Designing a minibinder against a Pseudopedobacter hemerythrin-like domain-containing protein

Target sequence: MKKAPIKRSEFLVQLSRDHHLTLLFCWKIKEGLKKDIPLILKDYVLFFWNEHMQKHFNQEEELLFARSSSSLCELVTQQHLQINGIISQIKDSDNPQKTIFQTLIDRVNQHIRLEEREVFPFLEKTLSKEELEKIGETLKNEKDDFADDYHVEFWKH

Starting binder, 84 residues: MSKKEDKEIEKILKEIAKELKKSGEKDYKELKKYFKKLVKEGLIEALKQFLSQGVDLKEIFKQLGSGESLRQYLKYAREIEYPE

Computed backbone of the complex, before any changes:
Amino acid sequence: MKKAPIKRSEFLVQLSRDHHLTLLFCWKIKEGLKKDIPLILKDYVLFFWNEHMQKHFNQEEELLFARSSSSLCELVTQQHLQINGIISQIKDSDNPQKTIFQTLIDRVNQHIRLEEREVFPFLEKTLSKEELEKIGETLKNEKDDFADDYHVEFWKH
Amino acid sequence: MSKKEDKEIEKILKEIAKELKKSGEKDYKELKKYFKKLVKEGLIEALKQFLSQGVDLKEIFKQLGSGESLRQYLKYAREIEYPE
Repeated sequence: MKKAPIKRSEFLVQLSRDHHLTLLFCWKIKEGLKKDIPLILKDYVLFFWNEHMQKHFNQEEELLFARSSSSLCELVTQQHLQINGIISQIKDSDNPQKTIFQTLIDRVNQHIRLEEREVFPFLEKTLSKEELEKIGETLKNEKDDFADDYHVEFWKH
Repeated sequence: MSKKEDKEIEKILKEIAKELKKSGEKDYKELKKYFKKLVKEGLIEALKQFLSQGVDLKEIFKQLGSGESLRQYLKYAREIEYPE
């Protein structure tokens, strides 16, 4: 059974755009794992985390998840902590194994899926229009001009 | 899926390809071929979901640099968001 596409609320659409940049990050790591380049992958992971993903997690926690006592919001907040922990392990490793990068992208993929398919629809139904408007205004004012311009294009052939 | 929805998606894909051609990209015909492949591979529903989520396909294409990489990325993202 095919459902009509879910239109993301205009007030949350920036977060979904961020998610597709992060899926692209995951795809790039997947391509890099084919090339036995763990130090480049480590550097790229830390670049993407420091320049974009951490800010995105903080926005979600401060603007969305703190507004709900739902176990769903608690779950995705715990996923943020788990992802942060994996990135810290990568940072602390002089020669990270391919398996930790695979674990990272698996957890990030799972996390994005949960947010897009369950958490955001739940919040769009349960938050008032006024609350969504305030969130949207804040996201617009905090818009990140991140360009993912990492200097080594290891995913290209 | 209705004929109206199919035409709407085709219009959006043509606009993206046209914009890339205006920017001096010589890959317009290549990108058009990969959009046809997306339709043939049944990726149209995922593309509609991405567009309704506000995905900027132009920006993603600029990062990827080729139509084949865009197709591979869209397959990847579909599998994450729409597992069987």

All structures here are computed, and every verdict on binding is a prediction, not a measurement.

Mutant 1. With E45V in the binder's third helix, predicted association with the target is on par with that of the starting design. E45 only grazes K2, K3 and P5 at the target's N-terminus, and valine still brushes the lysines. A glutamate near lysines might look useful, but this contact seems too loose for its charge to matter. The starting sequence remains the working design.

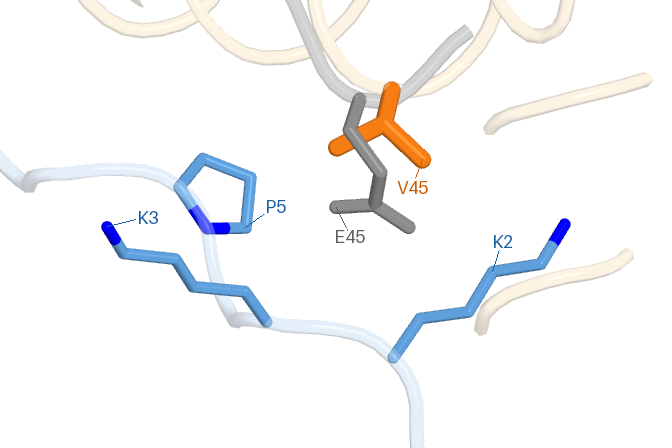
E45V near target K2, K3 and P5, with the old side chain in gray, the new one in orange and target residues in blue. Throughout, dashed lines are the polar contacts of just the one model drawn; the text follows the consensus of the predictions, so the two can differ.

Mutant 2. One would expect the K48F, S52V, Q63M mutant to bind more weakly than the working design. F48 rests against target P5, which the lysine hardly reached, and binder E45 picks up target M1. Valine, however, has no hydroxyl to keep the hydrogen bond from S52 to the backbone of target I6. In helix 4, M63 holds on to target L24 and W155 and adds D148, but gives up the glutamine's hydrogen bond to K28. The lost polar contacts may outweigh the new packing, though no single replacement can be blamed. None is kept.

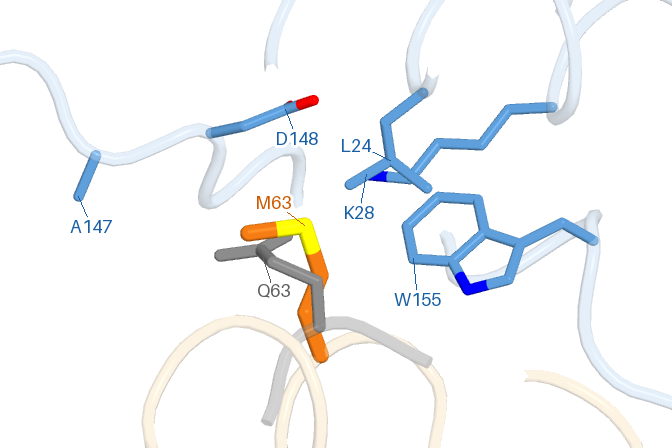
Q63M with target L24, K28, A147, D148 and W155.

Mutant 3. Together, Q49Y, Q63R and Y73I make the binder far less sticky in the prediction. No reliable docked arrangement emerges, so we can reason only from the old contacts. Q49 lies against target P5 and I6 and bonds to the I6 backbone. Y73, in helix 5, covers target L23, L24 and W27 and bonds to the backbone of H20, and a short, branched isoleucine would struggle to fill that space. Arginine at 63 would also bring a positive charge close to target K28. Any of these could contribute, and the working design stays as it is.

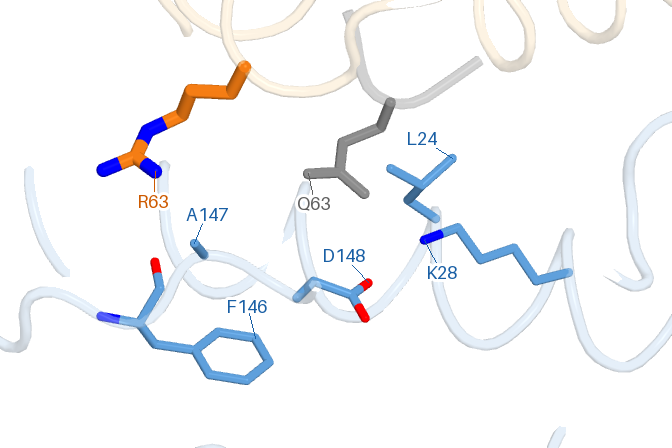
Q63R laid onto the earlier design's pose, with target L24, K28, F146, A147 and D148.

Mutant 4. The Y76D, A77L, E81A mutant is predicted to be a weaker binder than the working design. Y76 spreads over target C26, W27 and K30 and hydrogen-bonds to N109, whereas aspartate just skims L23. The larger L77 does reach target H20 and L23. A81 loses the glutamate's bond to H20, and its backbone now pairs with that of target I6. The neighbors shift too: binder Y73 leaves W27, and I80 trades L23 and N109 for I112 and R113. Weaker aromatic cover of W27 is a plausible cause, though the replacements are not tested apart. All are dropped.

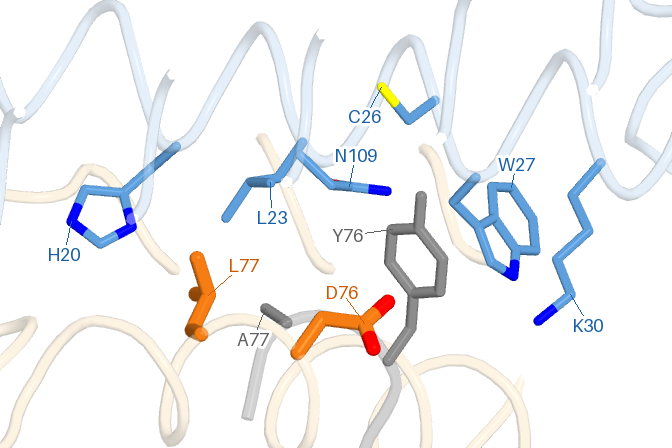
Y76D and A77L with target H20, L23, C26, W27, K30 and N109.

Mutant 5. Predicted affinity after Q63T is essentially unchanged. Threonine stays against target L24 but loses both the side-chain hydrogen bond to K28 and the backbone bond to W155. These bonds therefore seem dispensable, which also makes the loss of the K28 bond alone an unconvincing explanation for mutant 2. The working design keeps Q63.

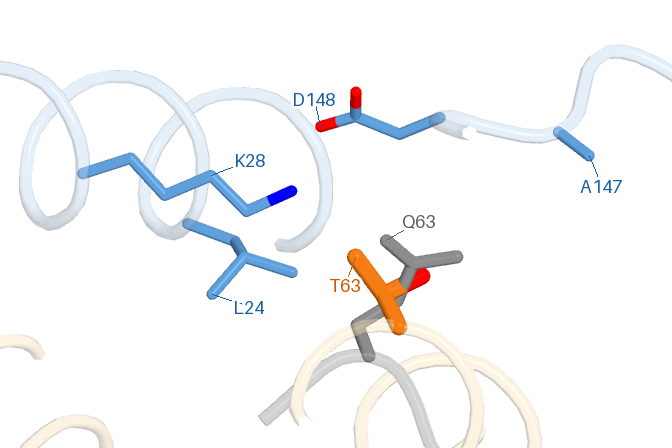
Q63T with target L24, K28, A147 and D148.

Mutant 6. Modeling suggests that with S52P, Q53N and P83Q the binder retains its affinity. P52 gives up the serine's bond to the target I6 backbone and only brushes S16. N53, a methylene shorter than glutamine, no longer bonds to target H20 and E116 and sits loosely by V13 and S16. In the binder's tail, Q83 makes only slight contact with target R113, where proline was seated. Since so much can go without a clear penalty, these contacts probably contribute little in their starting form. Nothing is carried forward.

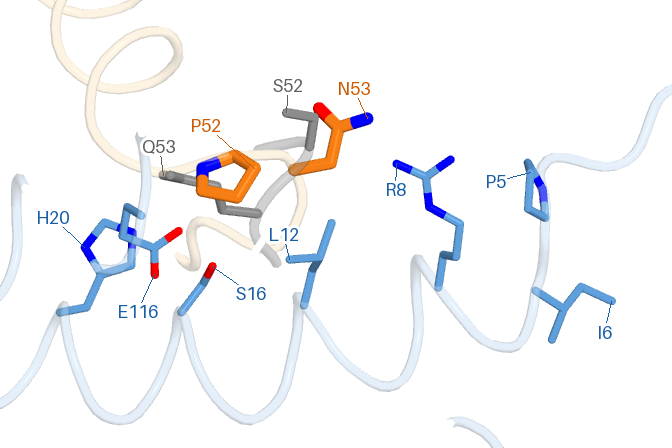
Q53N and S52P with target residues including I6, S16, H20 and E116.

Mutant 7. For the binder carrying K48E, Q63N and Y73F, computed association is level with that of the working design. Position 48 goes from a glancing contact with target P5 to no lasting contact. N63 preserves the glutamine's interactions with target L24, K28 and W155. F73 cannot bond to the target H20 backbone, yet its ring still covers L23, L24 and W27. I take this to mean that the ring matters more than the hydroxyl, as suits such a hydrophobic patch. The working design is unchanged.

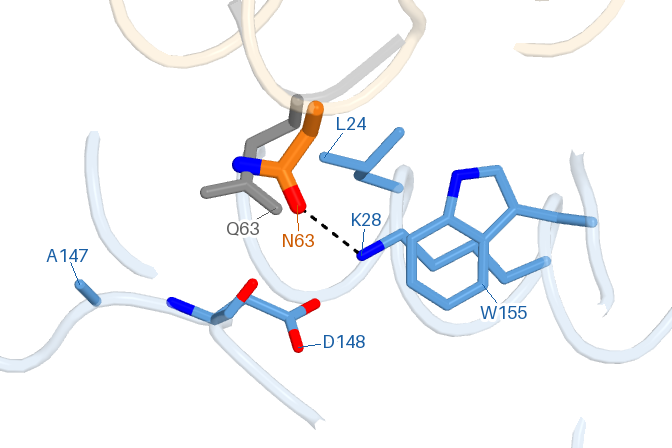
Q63N with target L24, K28, A147, D148 and W155.

Mutant 8. L64P would be expected to leave the binder binding far more weakly than the working design. L64, in helix 4, nestles against target L24 and W27, and with proline there the complex can no longer be placed with confidence. Proline lacks both leucine's reach and the amide hydrogen that a helix uses, so it may strip the hydrophobic contact and distort the backbone at once. This single replacement marks 64 as a sensitive position, and the leucine stays.

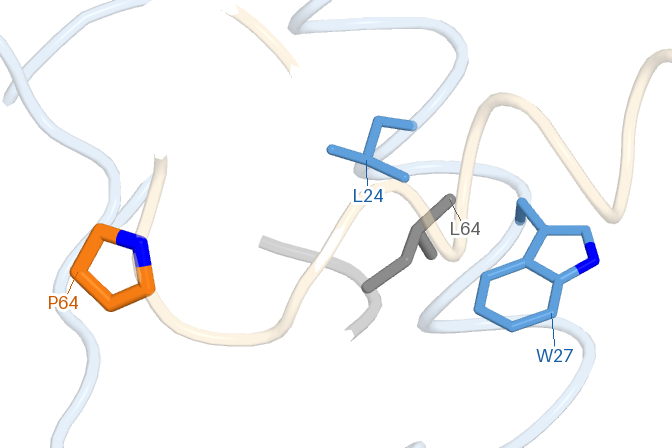
L64P laid onto the earlier design's pose, with target L24 and W27.

Mutant 9. The combination Q63R, L64F and S69E renders the modeled binder much less sticky. Again there is no trustworthy pose to inspect. In the working design, Q63 and L64 both meet target L24, while L64 and S69 both meet W27. Phenylalanine is hydrophobic but may be the wrong shape here, and glutamate puts a longer, charged side chain beside the tryptophan. Q63R also appeared in mutant 3, which makes it a suspect without isolating it. The set is discarded.

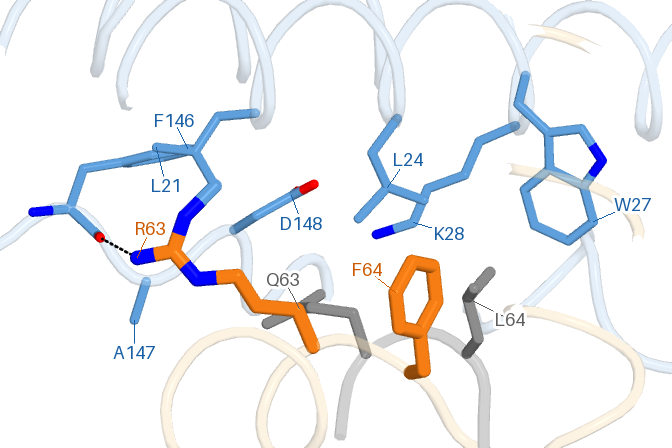
Q63R and L64F with target residues including L24, W27, K28 and D148.

Mutant 10. The Q53H mutant is predicted to be a stronger binder than the working design. Q53, in helix 3, hydrogen-bonds to target H20 and E116. Histidine lets go of E116 but keeps a bond to H20, settles against V13, S16 and H20, and bonds through its backbone to R17. An imidazole offers a flat packing surface as well as polar nitrogens, which probably suits this partly polar face of the target helix. It would also explain why shortening the amide in mutant 6 made little difference, since neither amide packs closely here. Q53H enters the working design.

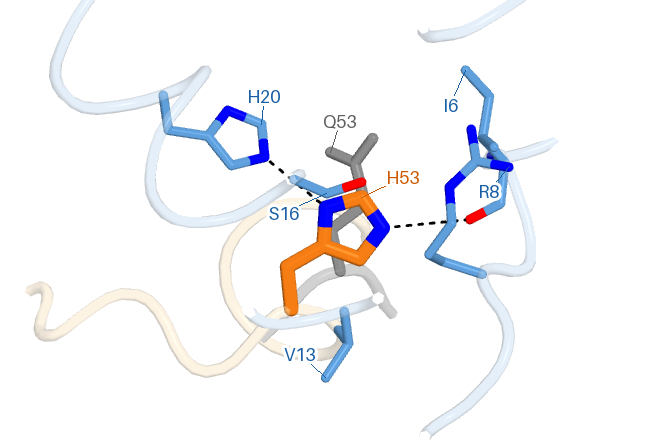
Q53H with target I6, R8, V13, S16 and H20, the old binder laid onto the new pose.

Mutant 11. After Y73I, Y76F and Y82L, predicted affinity is sharply reduced. The mutant finds no dependable binding mode. Y73I removes the ring from target L23, L24 and W27, and Y76F removes the hydroxyl that bonds to N109. Y82L takes away a tail tyrosine that lies against target K3 and bonds to the backbone of A4. Both mutants containing Y73I fare very badly, while the one with Y73F holds level. That suggests a need for an aromatic at 73, although each carries other replacements. The working design remains mutant 10.

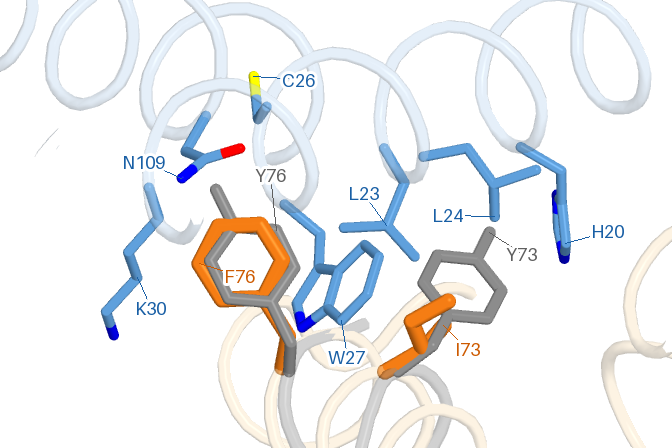
Y76F and Y73I with target residues including L23, L24, C26, W27 and N109.

Mutant 12. Modeling indicates that with F50M, E81M and Y82A the binder gains affinity. M50 meets target H20 much as the phenylalanine did. The striking change is at 81, the end of helix 5. In the working design, E81 engages target R113 and R117 only through its backbone, whereas methionine lies against H19, H20, L23 and E116. A flexible, uncharged side chain should fit there more comfortably than a carboxylate, especially beside E116. A82 abandons target K3 and A4 and just grazes R117. Nearby, the backbone of binder E79 bonds to R117, I80 reaches I112, and Y76 shifts from C26 and K30 toward N109, while H53 loses its bond to R17. M81 is the likeliest source of the gain, but it is not isolated. All three replacements are carried forward.

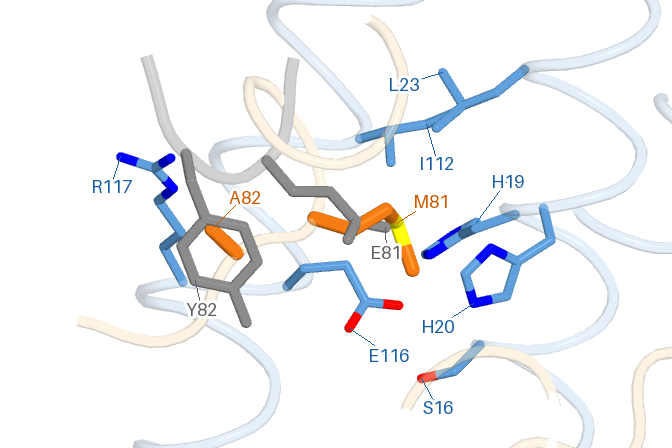
E81M and Y82A with target residues including H19, H20, L23, E116 and R117.

Mutant 13. With S69N, E79D and A82G, the model favors association about as much as for the working design. N69 contacts target W27 as serine did. D79 keeps the backbone bonds to target R113 and R117 and adds a salt bridge to R113. G82 gains a backbone bond to R117, and binder Y76 returns to C26. The additions bring no clear benefit, perhaps because polar contacts at an exposed edge must compete with water. They are not adopted.

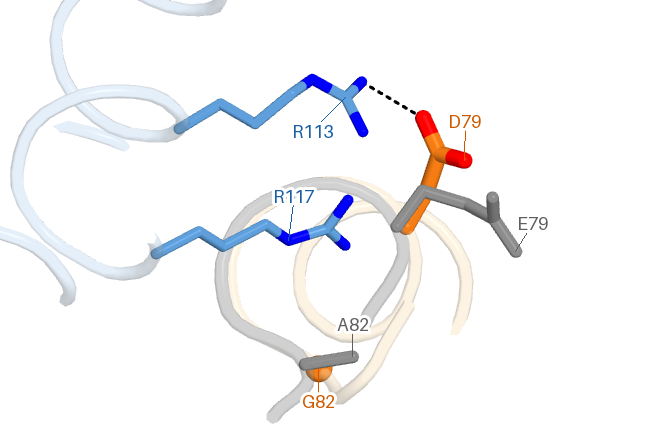
E79D and A82G with target R113 and R117.

Mutant 14. One would expect the L64D, E79Q, E84M mutant to bind far more weakly than the working design. D64 makes no lasting contact where leucine met target L24 and W27. Its surroundings loosen as well: binder V55 leaves R17, K62 loses a backbone bond to K156, and Q63 loses its bond to K28. Q79 keeps the backbone bond to target R113 but not to R117, which the M81 backbone picks up. M84 loses the glutamate's faint contact with R117. Given mutant 8, I suspect chiefly the charge at 64, which is poorly suited to a hydrophobic patch. None of these is retained.

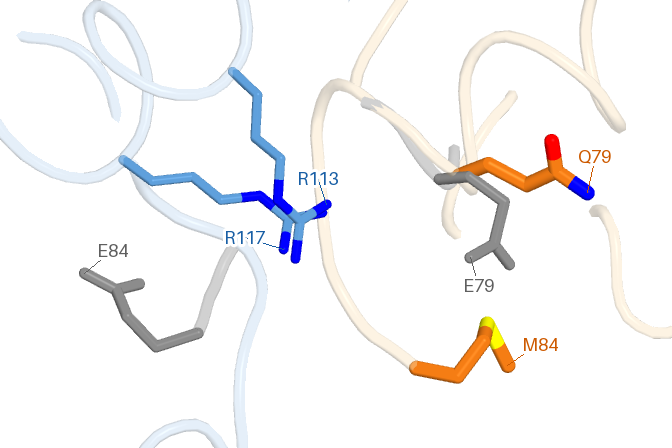
E79Q and E84M with target R113 and R117.

Mutant 15. D6E, L38F and S52D together make the binder stickier in the prediction. Positions 6 and 38, in binder helices 1 and 2, have no sustained contact with the target before or after. D52 only grazes target V13, as S52 does in the working design. The one new contact is between binder Y76 and target C26, which mutant 13 also gained without benefit. The contacts do not explain this result. All three replacements join the working design.

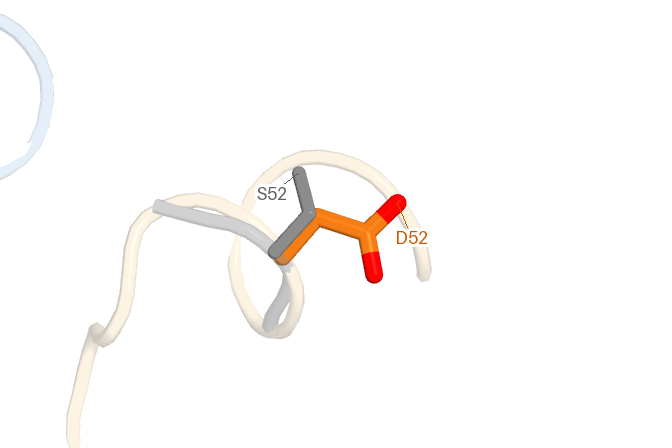
S52D, with no target residue close enough to be drawn.

Mutant 15 is the best design overall. It carries D6E, L38F, F50M, S52D, Q53H, E81M and Y82A, has a confidently modeled interface, and is predicted to bind far better than the start.

Final binder: MSKKEEKEIEKILKEIAKELKKSGEKDYKELKKYFKKFVKEGLIEALKQMLDHGVDLKEIFKQLGSGESLRQYLKYAREIMAPE

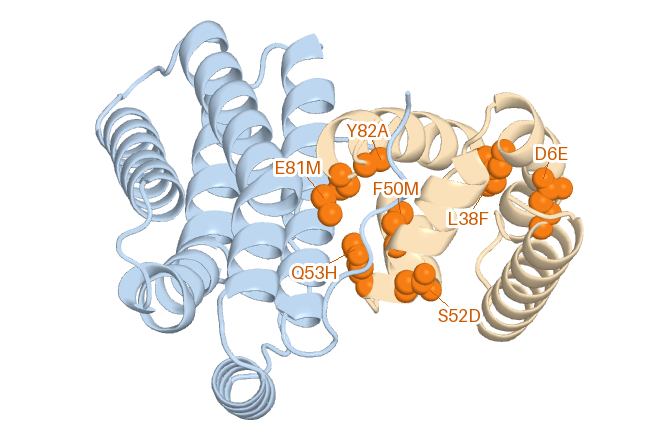
The final complex, with the target in pale blue, the binder in pale orange and the side chains that differ from the start as orange spheres.

For this target, the predictions favor hydrophobic cover of L23, L24 and W27. On the binder that means leucine at 64, an aromatic ring at 73 (tyrosine or phenylalanine), and probably tyrosine at 76, which also bonds to target N109. I80 extends this surface toward target I112 and R113. Around target H20, they favor side chains that pack closely: histidine at binder position 53, the only gain traced to a single replacement, and methionine at 81, supported only as part of a set. Binder M50 and V55 complete that site.

The polar rim appears more forgiving. Threonine or asparagine is tolerated at binder position 63, and serine or asparagine at 69. Target R113 and R117 are met by the binder's backbone around 79 and 82, and a mutant that adds a salt bridge there shows no predicted gain. The predictions argue most directly against proline at 64. With less certainty, since these came in combinations, they also disfavor aspartate or phenylalanine at 64, isoleucine at 73, aspartate at 76 and arginine at 63.